A lone histidine stands among the alanines, leucines and valines that make up much of the binding site on this target, a pentapeptide repeat-containing protein from Burkholderiales. The sequence used may be a single domain, and its partner was an 88-residue minibinder. All structures and changes in binding described here were predicted by calculation, and none was measured.

Target sequence: MDAHLRGMSFRKQKLEQLDFSEADLSGCDFREAVFEGGSLRNAHLKLARFEGADLREVDLGGLRLANAAQFKGATISHRQAASLVEELGLRVV

Starting binder: SSSEFKKIAETLRELMEKVENGELDMSPEDFLIVLALIISSLKREAKEEPEAKKAAEELEKDYKNFERVVKKKNGEEDDEDLSIEFLA

In the starting model, the binder's first helix lay against that histidine, target His78, and against target Val85, Leu88 and Val92. The following loop made backbone hydrogen bonds with target Arg91 and Val93, while the second helix covered a nonpolar surface including target Leu65, Ala68, Ile76 and Leu84. Each round placed mutations in the working design, meaning the best binder up to that point, and was judged against it.

## Round 1

Thr11→Tyr, Asp25→Trp and Arg44→Gln were together strongly disfavored by the calculation. Binder residue 11 moved from target Val85 to Arg91 and Val92, and residue 25 traded its hydrogen bonds with target Arg91 for contact with Leu65. Glutamine still touched target Thr75 but lacked arginine's hydrogen bond to it and its salt bridge with target Asp54. The new aromatic contacts apparently did not repay these polar losses.

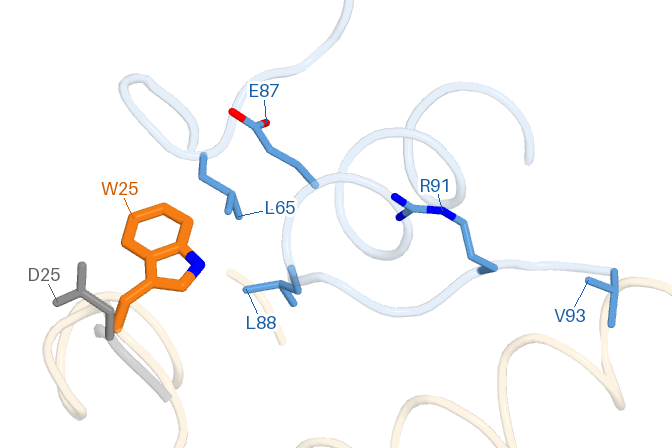
Binder Asp25→Trp near target Leu65, Leu88 and Arg91, with the old side chain gray, the new one orange and the target's residues blue. Only one of the repeated predictions is pictured each time, with dashes for its possible hydrogen bonds; the text counts only contacts that most of the models share.

## Round 2

The calculation strongly disfavored Leu15→Val, Lys18→Val and Met26→Val. Binder Leu15 and Met26 had rested on target Leu88, and binder Lys18 on target Val92. The variant could not be placed reliably, so its contacts were unknown. Valine is shorter than all three original residues and may have lacked their reach.

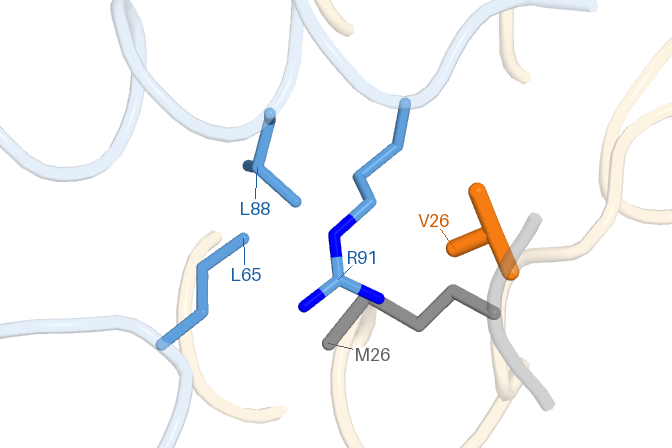
Binder Met26→Val, overlaid on the earlier pose, beside target Leu65, Leu88 and Arg91.

## Round 3

A variant carrying Asp25→Phe, Phe31→Trp and Glu45→Ala was disfavored by a wide margin. The original residues had met target Arg91, Leu88 and His78, respectively, and no dependable binding mode emerged without them. Added bulk at one end of the interface and a shortened side chain at the other could both have contributed.

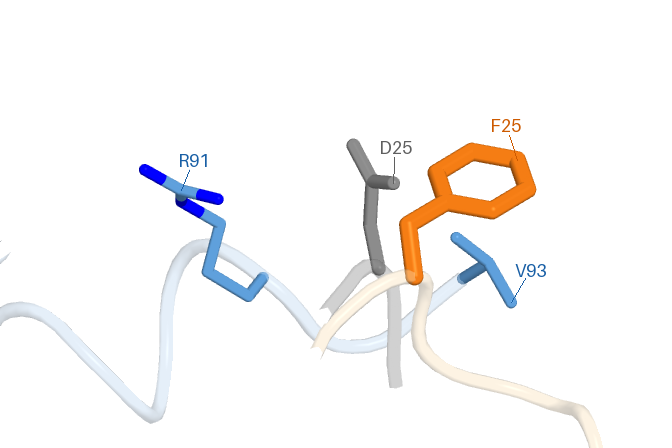
Binder Asp25→Phe, superimposed on the earlier pose, near target Arg91 and Val93.

## Round 4

Phe5→Met, Met26→Gln and Val34→Ala came next and were heavily disfavored. Binder Phe5 had leaned on target His78, whereas methionine found no lasting partner. Binder residue 26 shifted from target Leu88 to Leu65, and residue 34 from target Leu65 to Leu84. Losing a ring beside the histidine and bringing an amide onto nonpolar surface were both plausible costs.

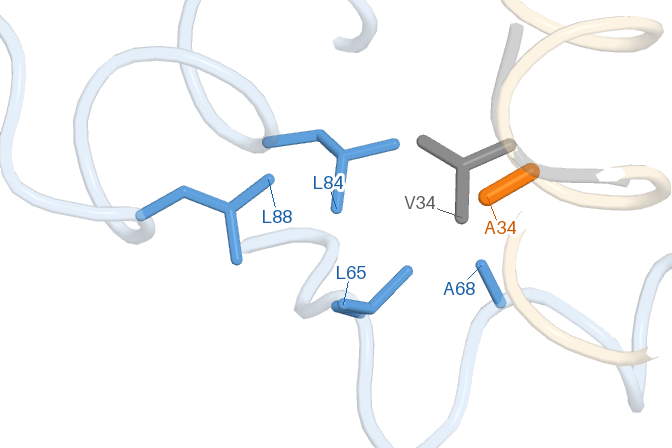
Binder Val34→Ala among target Leu65, Ala68, Leu84 and Leu88.

## Round 5

With Glu23→Gln, Asp25→Glu and Leu37→Arg, the binder was strongly disfavored, and its position on the target became uncertain. The loop mutations were conservative, at residues that had hydrogen-bonded through their backbones to target Val93 and Arg91. Suspicion therefore fell on the arginine, which put a charge where leucine had fitted against target Ala68 and Ile76, although it was not tested alone.

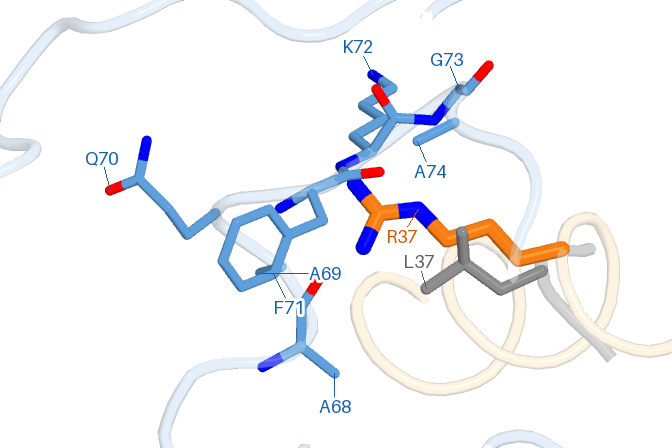
Binder Leu37→Arg, overlaid on the earlier pose, near target Ala68, Phe71 and Lys72.

## Round 6

The combination of Leu37→Gln, Ile38→Glu and Glu45→Asp was sharply disfavored. Binder Leu37 and Ile38 had covered target Ala68, Ile76, Leu84 and Val85, with binder Glu45 against target His78. No trustworthy complex was obtained. Burying an amide or carboxylate strips away its water, and this nonpolar surface probably offered little in return.

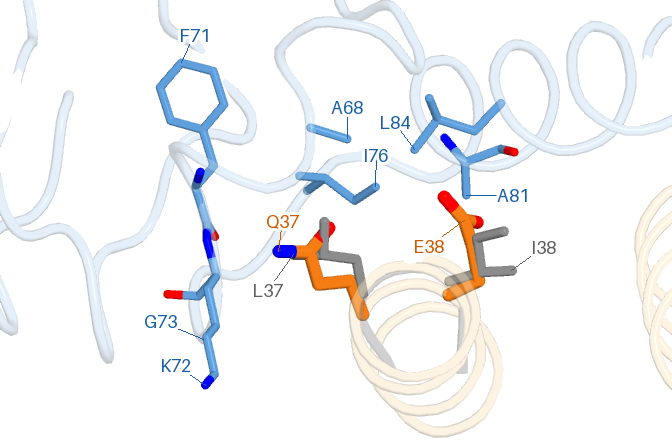
Binder Ile38→Glu and Leu37→Gln, set on the earlier pose, near target Ala68, Ile76 and Leu84.

## Round 7

The calculation heavily disfavored Glu4→Asn, Phe5→Tyr and Ile38→Tyr. Binder Phe5 had contacted target His78, which binder Glu4 only grazed. The variant's placement was unresolved, but a tyrosine ring may have been too large for the space that isoleucine filled against target Leu84 and Val85.

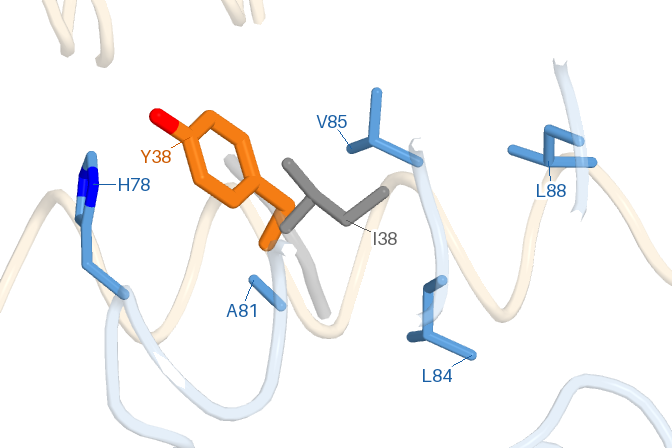
Binder Ile38→Tyr beside target Ala81, Leu84 and Val85.

## Round 8

Leu15→Ile, Ala36→Gln and Ser41→Ala were favored by the calculation, and this variant replaced the starting binder as the working design. Binder Ile15 kept the contact with target Leu88 and also reached Gly89. Binder Ala41 still lay against target Ile76, though without serine's hydrogen bond to its backbone. Position 36 had no steady target contact before or after.

Elsewhere, binder Ile8 gained contact with target Ala82 and binder Glu23 packed against target Val93, while binder Leu24 and Met26 loosened their hold. Alanine suits both a helix and a nonpolar neighbor, which may have offset the lost hydrogen bond, but credit could not be assigned to any one mutation.

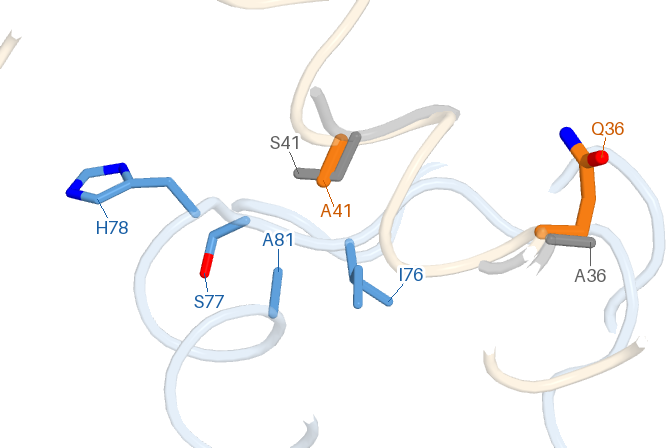
Binder Ser41→Ala and Ala36→Gln, with target Ile76, Ser77, His78 and Ala81.

## Round 9

Introduced into the new working design, Phe31→His, Ser40→Met and Glu45→Pro were strongly disfavored. Binder Phe31 had touched target Leu88, binder Glu45 had hydrogen-bonded to target His78, and binder Ser40 had no regular partner. The variant had no reliable pose. Proline could not supply that hydrogen bond and may also have distorted the second helix.

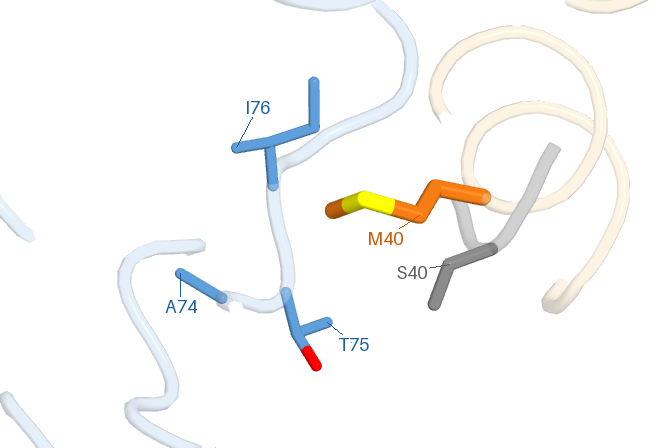
Binder Ser40→Met, overlaid on the earlier pose, near target Ala74, Thr75 and Ile76.

## Round 10

Glu23→Asp, Ile33→Tyr and Glu45→Lys were disfavored by a large margin. Binder Glu23 had engaged target Val93, and binder Ile33 had lain against target Ala69 and Lys72. With the new arrangement uncertain, crowding by tyrosine and the reversal of charge beside target His78 remained only possible explanations.

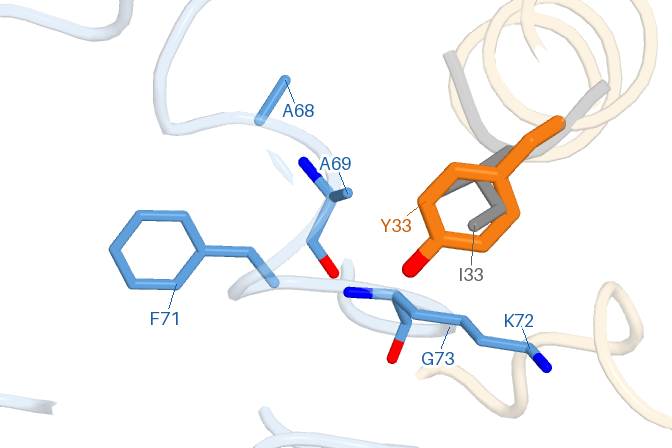
Binder Ile33→Tyr, superimposed on the earlier pose, beside target Ala68, Ala69 and Lys72.

## Round 11

The calculation sharply disfavored Thr11→Met, Glu23→Leu and Leu37→Lys, and did not settle on a binding mode. Binder Thr11 and Glu23 had contacted target Val85 and Val93, respectively. Binder Leu37 had nestled among target Ala68, Ala74 and Ile76, a setting probably as unsuitable for charged lysine as for arginine.

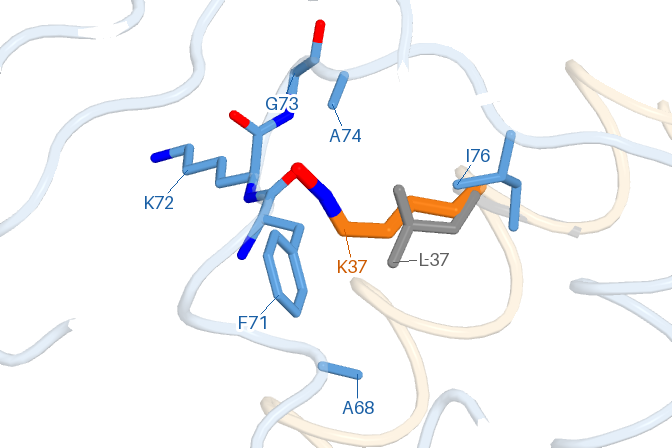
Binder Leu37→Lys among target Ala68, Phe71, Ala74 and Ile76.

## Round 12

Together, Asp25→Glu, Met26→Phe and Glu45→Ser were strongly disfavored. Binder Phe26 lay against target Leu65 and Leu88, where methionine had made only glancing contact with the target, and serine preserved a hydrogen bond to target His78. However, binder residue 25 lost its hold on target Arg91, and packing of binder Ile15, Glu23 and Val34 on target Gly89, Val93 and Leu84, respectively, disappeared. A local gain seemed to have come at the expense of the wider fit.

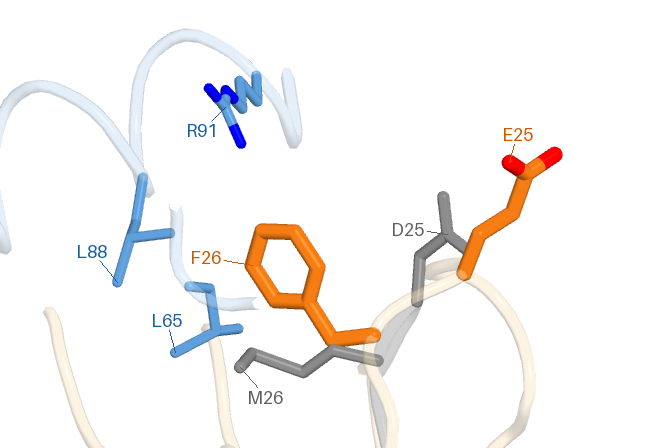
Binder Met26→Phe and Asp25→Glu near target Leu65, Leu88 and Arg91.

## Round 13

A variant with Leu12→Met, Phe31→Met and Leu37→Tyr was heavily disfavored and could not be positioned with confidence. Flexible methionines replaced the residues that had met target Val85 and Leu88. Tyrosine brought a broad ring and a hydroxyl to leucine's place by target Ala68, Ala74 and Ile76, so shape may have mattered there as well as charge.

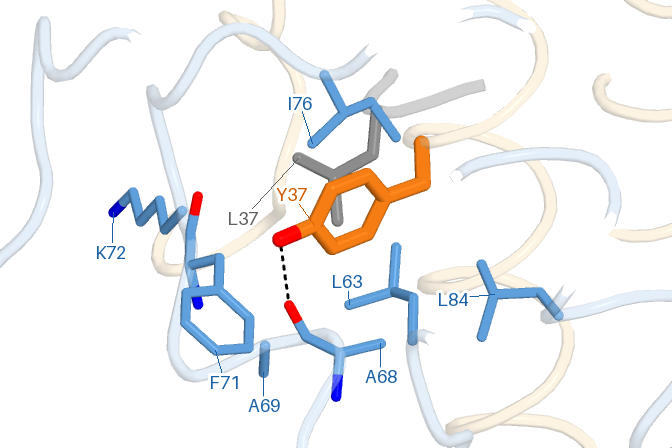
Binder Leu37→Tyr beside target Ala68, Phe71, Ile76 and Leu84.

## Round 14

Leu24→Ile, Phe31→Tyr and Glu45→Asp were disfavored, though less severely than the earlier rejected variants. Binder Ile24 made firmer contact with target Val92, and binder Asp45 hydrogen-bonded to target His78, now including its backbone. Against this, binder residue 31 left target Leu88, and binder Asp25 lost its packing and backbone pairing with target Arg91. Those losses appeared to outweigh the gains.

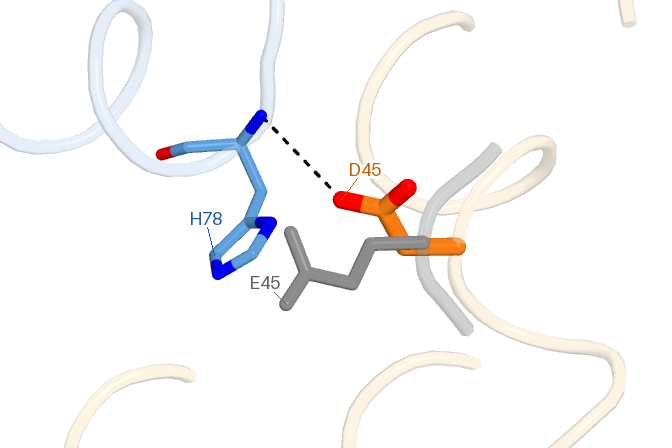
Binder Glu45→Asp next to target His78.

## Round 15

The calculation strongly disfavored Glu23→Val, Ala41→Leu and Arg44→Lys. Binder Glu23 had met target Val93, and binder Arg44 had lain against target Arg56 and Thr75. No credible pose was found, but leucine may have needed more room than alanine occupied against target Ile76.

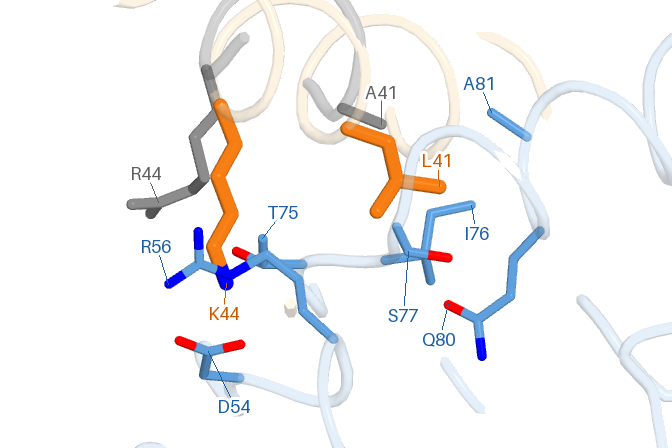
Binder Ala41→Leu and Arg44→Lys, set on the earlier pose, near target Arg56, Thr75 and Ile76.

## Round 16

Ile8→Asp, Thr11→Lys and Ile38→Arg were disfavored by a wide margin. The original side chains had covered target Ala81, Ala82, Leu84 and Val85, all on one helix. Three charges facing this nonpolar patch were probably costly to bury, although the model was too uncertain to show where they went.

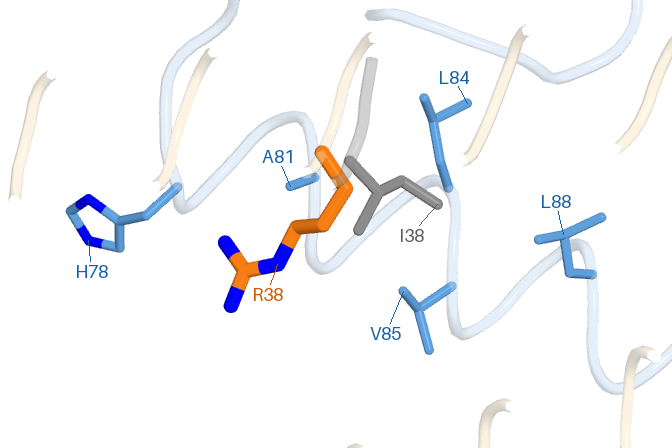
Binder Ile38→Arg, overlaid on the earlier pose, near target Ala81, Leu84 and Val85.

## Round 17

The set Asp30→Asn, Ile38→Phe and Glu45→Asp was sharply disfavored and gave no dependable complex. Binder Asp30 had only brushed target Ala69, and aspartate at position 45 had been able to reach target His78 in round 14. The likeliest cause was thus phenylalanine, nonpolar but perhaps too bulky against target Ala81, Leu84 and Val85.

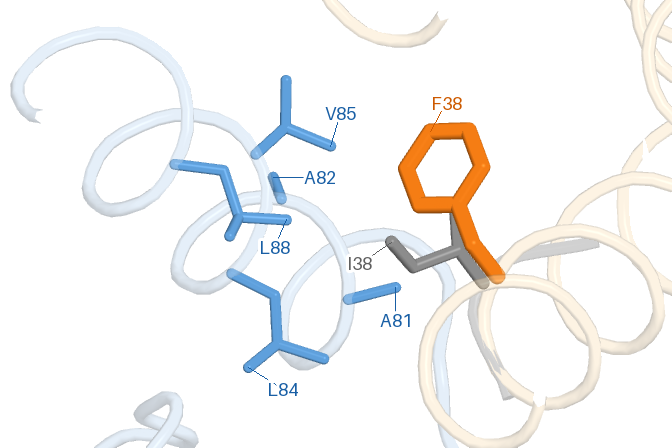
Binder Ile38→Phe among target Ala81, Leu84, Val85 and Leu88.

## Round 18

Pro28→Met, Ile38→Val and Asp78→Ile were favored by the calculation, and all three entered the working design. The smaller binder Val38 retained contact with target Ala81 but no longer reached Leu84 or Val85. Binder Met26 regained target Leu88, and binder Asp30 and Ile33 met target Ala68, while the loop gave up packing on target Val93 and hydrogen bonds with target Arg91.

Valine may have let the second helix settle differently. Binder positions 28 and 78 had no steady target contact before or after, so contacts could not explain any part they played, and an effect on the binder's own fold remained possible.

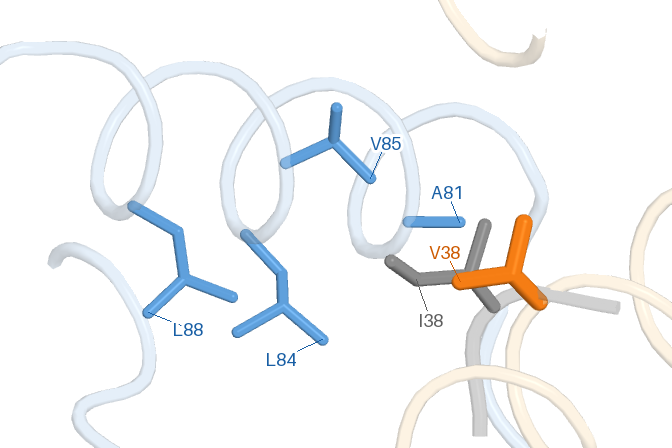
Binder Ile38→Val beside target Ala81, Leu84, Val85 and Leu88.

## What the target wants from a binder

The best design overall came from round 18 and was favored over the starting binder in predicted binding. It carried Leu15→Ile, Pro28→Met, Ala36→Gln, Ile38→Val, Ser41→Ala and Asp78→Ile.

Final binder: SSSEFKKIAETLREIMEKVENGELDMSMEDFLIVLQLVISALKREAKEEPEAKKAAEELEKDYKNFERVVKKKNGEEIDEDLSIEFLA

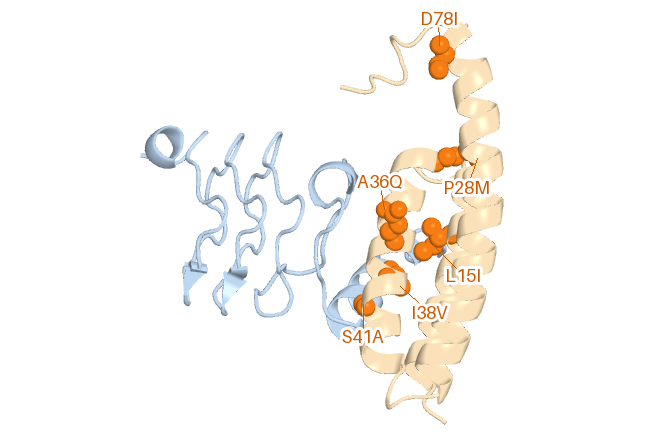
The whole final complex, with the target pale blue, the binder pale orange and the side chains that differ from the start as orange spheres.

Because mutations always came in threes, preferences at single positions remained inferences. The predictions favored a compact, nonpolar face on the binder's second helix: isoleucine at 33 against target Ala68 and Ala69, leucine at 37 against target Phe71, Ala74 and Ile76, valine at 38 against target Ala81, and alanine at 41 against target Ile76. On the first helix, the uncharged, branched Ile8, Thr11, Leu12 and Ile15 covered target Ala82, Val85, Leu88 and Gly89.

At the edges, the favored designs flanked target His78 with an aromatic ring at binder position 5 and a hydrogen-bonding glutamate at 45. They also kept long side chains at binder positions 18, 26 and 44, which in the final model reached target Val92, Leu88 and Thr75, respectively.

The predictions disfavored every variant with a charged, polar or aromatic residue at binder position 37 or 38, the one with leucine at 41, and all that replaced binder Glu23, Asp25, Phe31 or Glu45. Both favored rounds surrendered hydrogen bonds, suggesting that a well-fitted nonpolar surface counted for more here than keeping every polar contact.